The target is a hydrolase.

Target sequence: MIKSKLIAIDFDGTIVDDAYPAVGRAKFFAFETLKKLQADGHRLILWTYRHGKELEDAVNFCRENGVEFYAVNNSFEGENFNPEKASRKLNADIFIDDRNLGGFPGWGEVYKIINERIQFNIEEHGEHKSKKKKGWFGF

Starting nanobody, numbered sequentially along the chain: QLQLVESGGGLVQAGGSLRLSCTASGSPGLQGWFRQGPGKEREFVAVINQGDYDTYYVDSVKGRFTISRDNAKNTLYLQMNSLKSEDTAVYYCAALTLLGAEQLDYWGKGTRVTVSS

Folding the sequences together gives this model.
């Protein structure tokens, strides 16, 4: 059983090469990983410093590559920021950003790390999977 | 710098087989194949993990294509069986490495595969 997660993902330097304000080249295996995560039932949030036209360009680029986000720079679609009712910090379970303290592990590692983190939590809470773990890339 | 050179493309009849090769000039990390059909966007085909040789394929090629690697020759392979006209494309070898925490991507120039019906 795969427990669904809310995953916040940076754009420039993470999904694409950083060429802000332009849209850089897609990182190798980035969109394949994101699509696999969505196929497993995870929800993706785009969390980027981009705004206005540059944000629209990023969202459209991802859509053209088969990824539509659950929300963009919000914890859920339609959220209106009000500091009395919400924090500026995105409410997500996992953050993928090239500036993470431990660095970006490369798109070849992301799916496995997430899957192992989920599997660890299942085992810690007494749930047993009846079948073998998926492999490195979801096999 | 890491360089990737593809070979093995050509013209083949539907139902036939072809093996592509990609020779690397360095120590690549994750390696894989993408393809670009006429008038289409480049699409993912297959990858292999260098650590444990686990593999992943796009659904349309599962059971027909096999990715593998010969470390002694520093060469990546794509064995393509039961070829269909929709497999017609330029096939690109790709790899990534890490420089510190930065992912660096490398692409070959491509090799053409034409599947005739």
């Amino acid at each position: 059983m795969i427990k669904s997660k809310l995953i916040a993902i940076d754009f420039d330097g993470t999904i694409v090469d950083d060429a802000y304000p332009a849209v850089g080249r897609a990182k190798f295996f980035a969109f394949e990983t994101l699509k696999k995560l969505q196929a497993d039932g995870h929800r993706l949030i785009l969390w980027t410093y981009r705004h206005g036209k540059e944000l629209e360009d990023a969202v459209n680029f991802c859509r053209e590559n088969g990824v539509e986000f659950y929300a963009v720079n919000n914890s859920f679609e339609g959220e209106n920021f009000n500091p009395e009712k919400a924090s500026r910090k995105l409410n997500a379970d996992i953050f993928i950003d090239d500036r993470n303290l431990g660095g970006f592990p490369g798109w070849g590692e992301v799916y496995k790390i997430i899957n192992e983190r989920i599997q660890f939590n299942i085992e810690e809470h007494g749930e047993h999977k009846s079948k073998k773990k998926k492999g490195w890339f979801g096999f | 710098q890491l360089q990737l050179v593809e070979s093995g493309g050509g013209l083949v009849q539907a139902g036939g087989s072809l093996r592509l090769s990609c020779t690397a000039s360095g120590s690549p990390g994750l390696q894989g194949w993408f393809r670009q059909g006429p008038g289409k966007e480049r699409e993912f085909v297959a990858v292999i993990n260098q650590g444990d040789y686990d593999t992943y394929y796009v659904d349309s090629v599962k059971g027909r294509f096999t990715i593998s690697r010969d470390n002694a020759k520093n060469t990546l392979y794509l064995q393509m069986n039961s070829l269909k006209s929709e497999d017609t494309a330029v096939y690109y070898c790709a790899a990534l490495t890490l420089l510190g925490a930065e992912q660096l991507d490398y692409w070959g120039k491509g090799t053409r595969v034409t599947v005739s019906s």

All structures and binding effects described here were computed, not measured.

## Y56N

With Y56N, predicted affinity fell. The binder's Tyr56 had rested against target Phe29, Phe137 and Phe139. Asparagine kept the latter two but lost Phe29, and binder Val47 also lost contact with target Phe28. A short amide was probably a poor substitute for a ring among these aromatics, and the starting design remained the parent sequence.

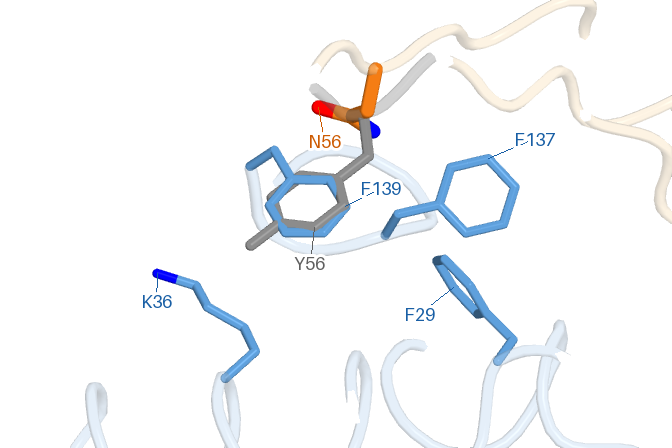
Y56N beside target Phe29, Phe137 and Phe139, with the old side chain gray, the new one orange and target residues blue. Here and below, any dashes link polar atoms that lie close in one sampled model; only those that persist from model to model count as bonds in the text.

## I48V+T55A

Predicted binding was greatly reduced by I48V+T55A. Binder Ile48 had made no consistent contact, and Thr55 had only grazed target Phe137, yet the mutant could not be placed reliably. The contacts did not explain the loss, and neither mutation was tested alone.

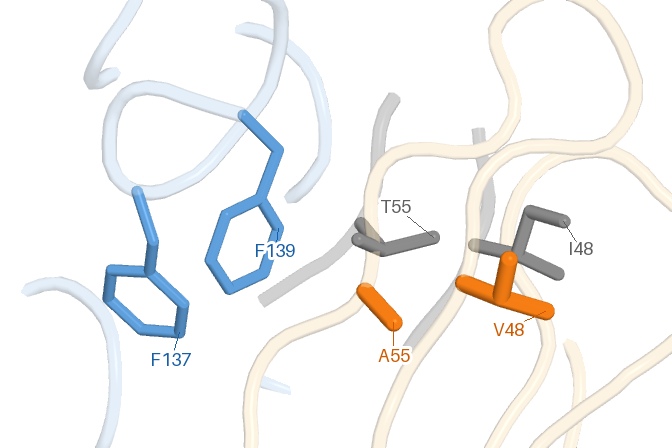
I48V+T55A, shown with target Phe137 and Phe139.

## L30W

L30W made the modelled interface deteriorate sharply. The binder's Leu30 had nestled among target Phe28, Phe29, Gly108 and Phe137, whereas tryptophan gave no well-defined complex. Although an indole suits hydrophobic surroundings, it was probably too bulky for this space.

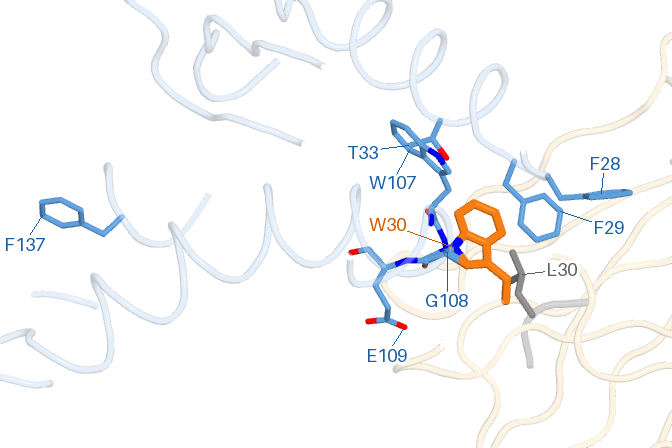
L30W among target Phe28, Phe29, Gly108 and Phe137.

## L98Y

Predicted affinity fell steeply with L98Y. Binder Leu98 had lain against target Pro105, a simple nonpolar contact with a loop. Tyrosine left the binding geometry uncertain, perhaps because its longer, rigid side chain could not fit against that loop.

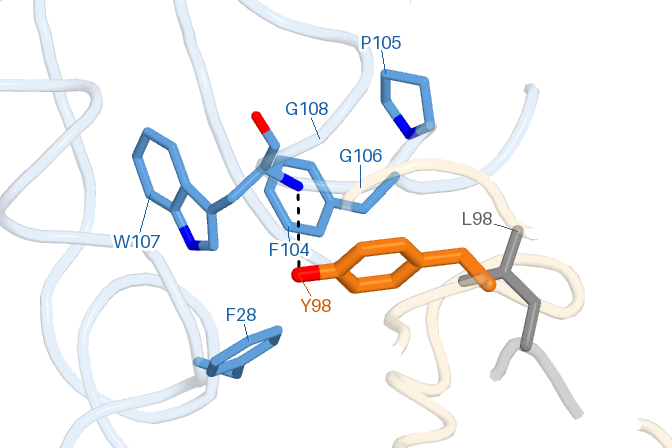
L98Y near target Phe28 and the stretch from Phe104 to Gly108.

## E102K

With E102K, predicted affinity rose. The binder's Glu102 had lacked a stable partner, but lysine formed a salt bridge with target Asp98. Offering a positive charge to that carboxylate probably accounted for the gain. Elsewhere, binder Asp54 replaced Tyr56 against target Phe137, and binder Trp107 lost contact with target Phe28. This mutant became the parent sequence.

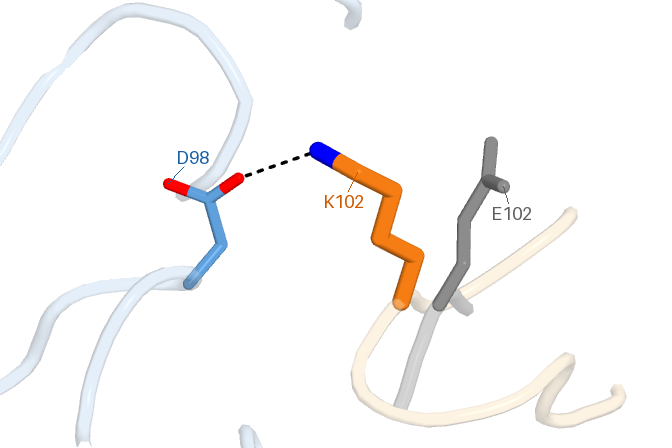
E102K beside target Asp98.

## N49D

N49D caused a large decrease in predicted affinity. Binder Asn49 had sat against target Trp136 and Phe137, and with aspartate no convincing complex emerged. The two side chains are nearly the same size, so the likely problem was a negative charge placed against aromatic rings and near target Glu109.

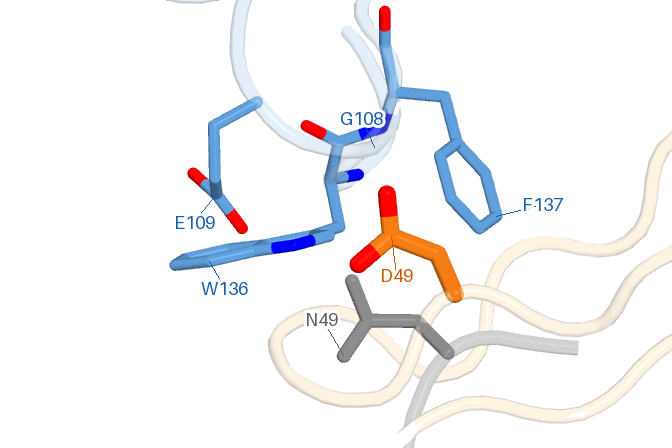
N49D superposed on the parent's pose, with target Glu109, Trp136 and Phe137.

## L96S

The modelled interface deteriorated badly with L96S. The binder's Leu96 had helped enclose target Phe28, and the serine mutant had no dependable placement. A small hydroxyl side chain presumably left a polar gap beside the ring.

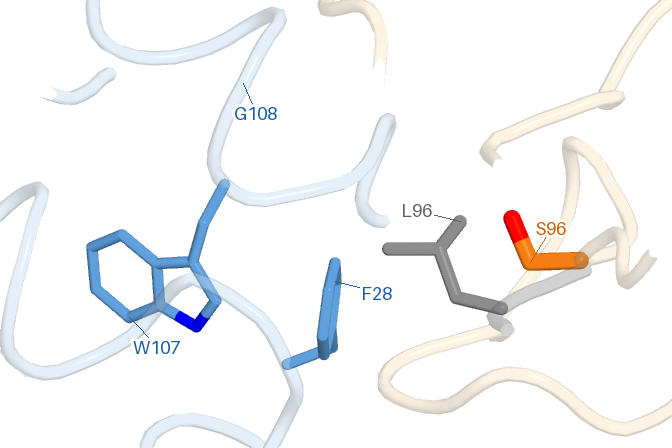
L96S with target Phe28, Trp107 and Gly108.

## V47K+A101K

For V47K+A101K, predicted binding was severely reduced. Binder Val47 had touched target Phe28, Phe29 and Phe137, while Ala101 had met target Gly103 and shared a backbone hydrogen bond with Phe104. The mutant found no clear binding mode. Burying lysine among phenylalanines was a plausible cause, but the two mutations were not separated.

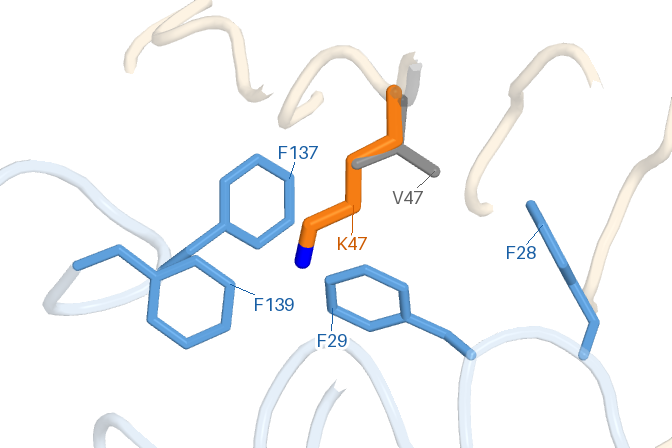
V47K overlaid on the parent's pose, among target Phe28, Phe29, Phe137 and Phe139.

## A101G

Predicted affinity increased with A101G. Glycine gave up alanine's contact with target Gly103 but preserved the backbone hydrogen bond to Phe104. Binder Leu30 gained contact with target Gly108, while binder Asn49 and Asp52 lost target Trp136, and binder Tyr56 lost target Phe139. These shifts offered no obvious explanation, though glycine's flexibility may have let the loop hold its hydrogen bond with less strain. A101G joined E102K in the parent sequence.

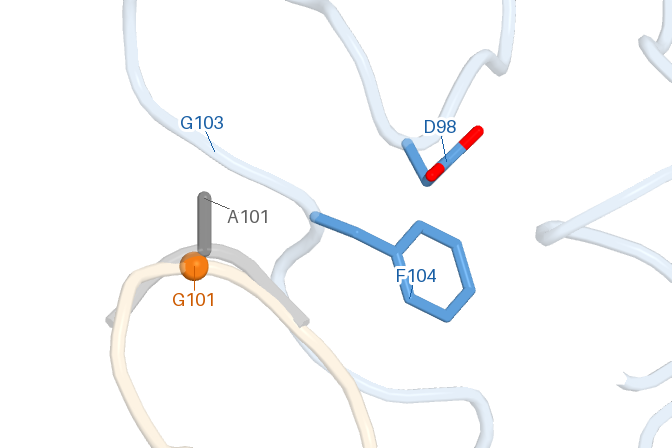
A101G next to target Asp98, Gly103 and Phe104.

## L96I+G101Y

L96I+G101Y brought a large fall in predicted affinity. Binder Ile96 still touched target Phe28, and binder Trp107 regained that ring. Tyr101 kept the backbone bond to target Phe104 and added packing against Gly103, so the contacts did not account for the fall. Isoleucine's branching or the loss of glycine's flexibility may have introduced strain.

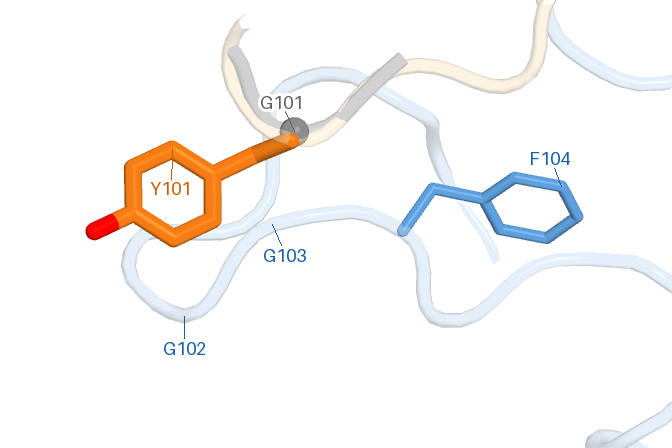
G101Y alongside target Gly102, Gly103 and Phe104.

## N49D+D105W

Predicted binding was strongly reduced with N49D+D105W. By now, binder Asn49 was hydrogen-bonded to target Glu109, which an aspartate would be expected to repel. Binder Asp105 had lain against target Lys27 and Phe28, bonding to the latter's backbone. The mutant's orientation was unresolved, but since N49D had already been damaging alone, this said little about D105W.

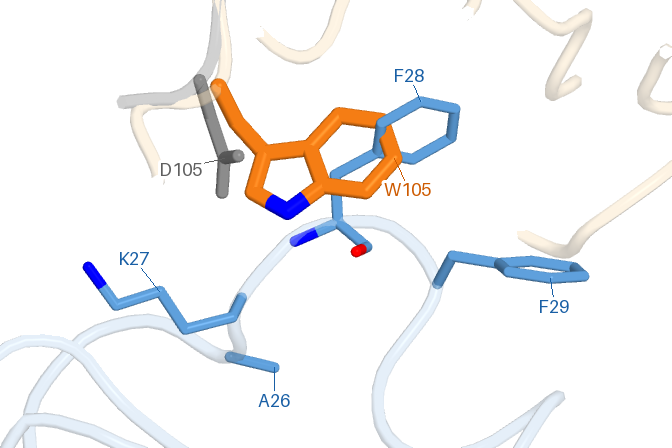
D105W mapped onto the parent's pose, with target Ala26 through Phe29.

## Q103T

With Q103T, the modelled interface deteriorated drastically. Binder Gln103 had bridged two target segments, hydrogen-bonding through its backbone to Lys27, bonding to the backbones of Phe28 and Trp107, and touching Lys27, Phe104 and Trp107. Threonine yielded no reliable complex and was probably too short to span that gap.

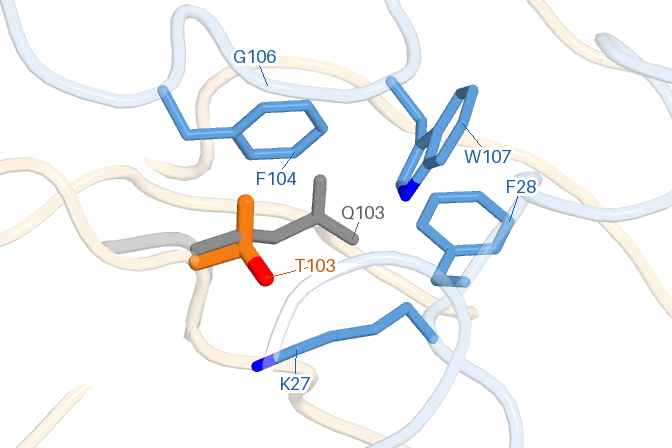
Q103T superposed on the parent's pose, with target Lys27, Phe28, Phe104 and Trp107.

## G29H

G29H left predicted binding essentially unchanged. Neither glycine nor histidine at this binder position engaged the target consistently, which was in keeping with the neutral result. The parent sequence stayed as it was.

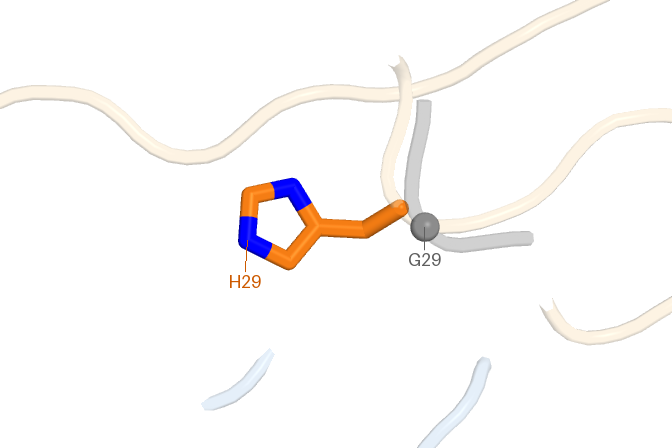
G29H, with no target residue close enough to draw.

## G29H+Q50V

Predicted binding was improved by G29H+Q50V. Neither binder position made a lasting target contact before or after, so any explanation was indirect. Because G29H alone had been neutral, the gain pointed to Q50V, by itself or together with the histidine. Valine may have steadied the binder's backbone beside Asn49. Both mutations entered the parent sequence.

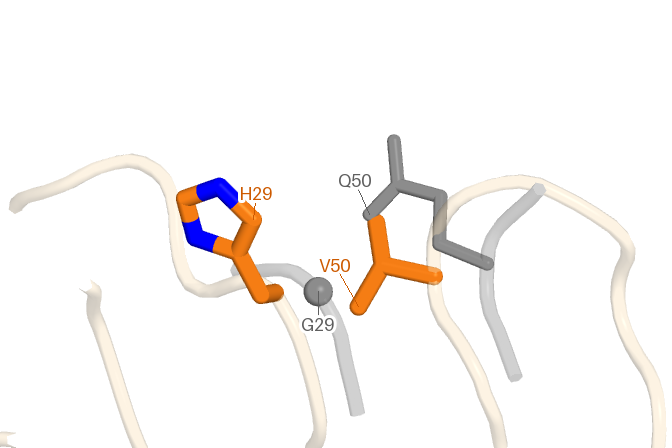
G29H+Q50V, with no target residue near enough to show.

## A94K+A95I

Predicted affinity decreased sharply with A94K+A95I. Binder Ala94 had pressed against target Phe28, which Ala95 only brushed, and the mutant could not be positioned with confidence. Larger side chains may have crowded the ring or disturbed the binder's fold, though neither mutation could be blamed individually.

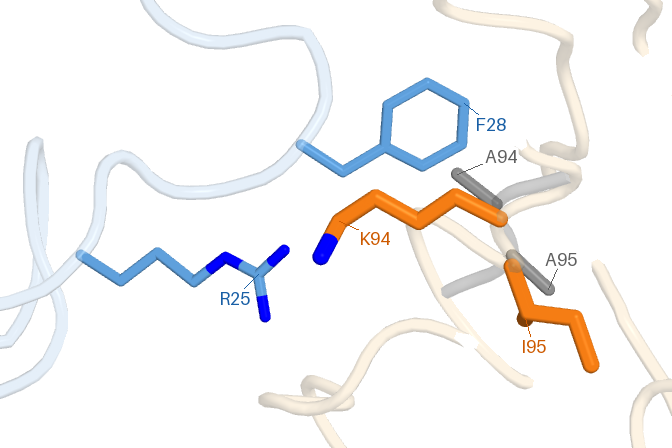
A94K+A95I overlaid on the parent's pose, with target Arg25 and Phe28.

## L30T

With L30T, predicted binding was about the same. Threonine kept leucine's contact with target Gly108 but lost Phe28 and Phe29. Meanwhile, binder His29 reached target Glu109, binder Tyr56 reached target Lys36, and binder Asn49 switched its hydrogen bond from target Glu109 to the Gly108 backbone. These adjustments may have offset the lost packing. The position thus tolerated a smaller residue far better than tryptophan, but the parent sequence retained leucine.

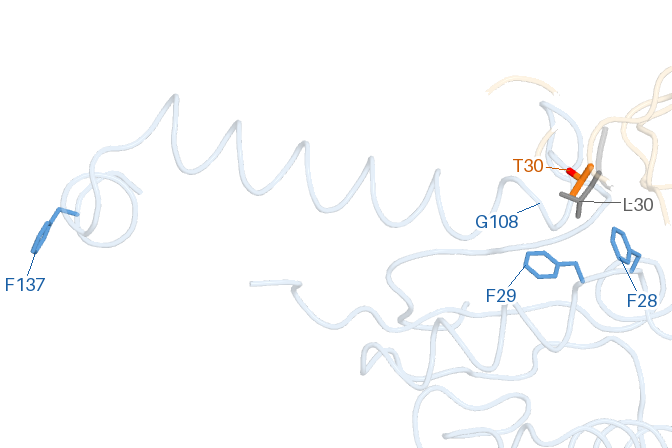
L30T with target Phe28, Phe29, Gly108 and Phe137.

## D105W

On its own, D105W made predicted affinity fall heavily. It removed a negative charge near target Asp17, but also the carboxylate that fitted against Lys27 and Phe28 and bonded to the Phe28 backbone. No trustworthy arrangement emerged, suggesting that the compact fit and hydrogen bond outweighed any repulsion.

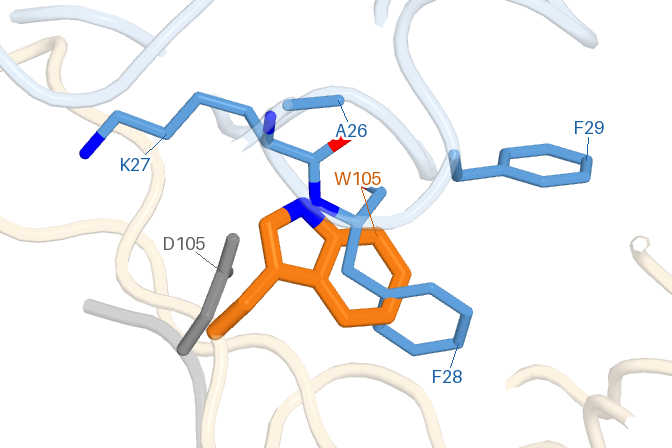
D105W placed on the parent's pose, beside target Ala26, Lys27, Phe28 and Phe29.

## The final design and what the predictions favor

The best design carried G29H+Q50V+A101G+E102K. Its predicted binding was greatly improved over the start, and its interface was modelled with confidence.

Final sequence: QLQLVESGGGLVQAGGSLRLSCTASGSPHLQGWFRQGPGKEREFVAVINVGDYDTYYVDSVKGRFTISRDNAKNTLYLQMNSLKSEDTAVYYCAALTLLGGKQLDYWGKGTRVTVSS

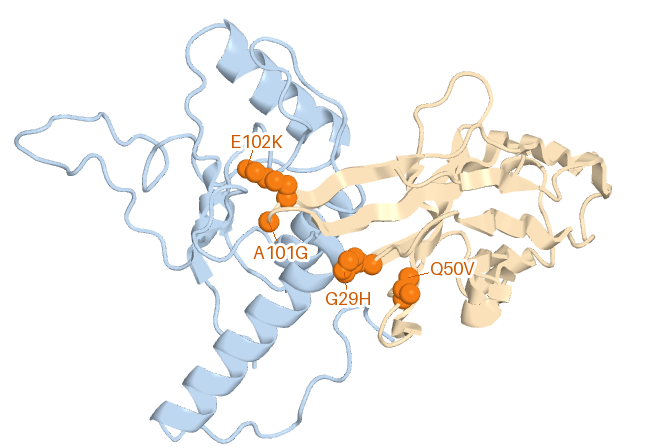
The whole final complex, with the target pale blue, the binder pale orange and side chains that differ from the start as orange spheres.

The predictions favor a closely fitted hydrophobic surface around target Phe28 and Phe29, supplied by binder Leu30, Phe34, Phe44, Val47, Tyr56, Ala94 and Leu96, with binder Leu98 against target Pro105. Beside it, they favor polar side chains that reach the target's backbone, namely glutamine at binder position 103 and aspartate at 105. Glycine is preferred at binder position 101 and lysine at 102, opposite target Asp98. A neutral amide at binder position 49 suits target Glu109, while binder Asp52 pairs with target Lys112. Valine at binder position 50 is favored alongside His29, despite having no steady contact.

On the binder, the predictions argue against large aromatics at 30, 98 and 105, shorter polar replacements at 56, 96 and 103, and a negative charge at 49. Lysine at 47 or 94 also looks risky, although that evidence comes only from double mutants.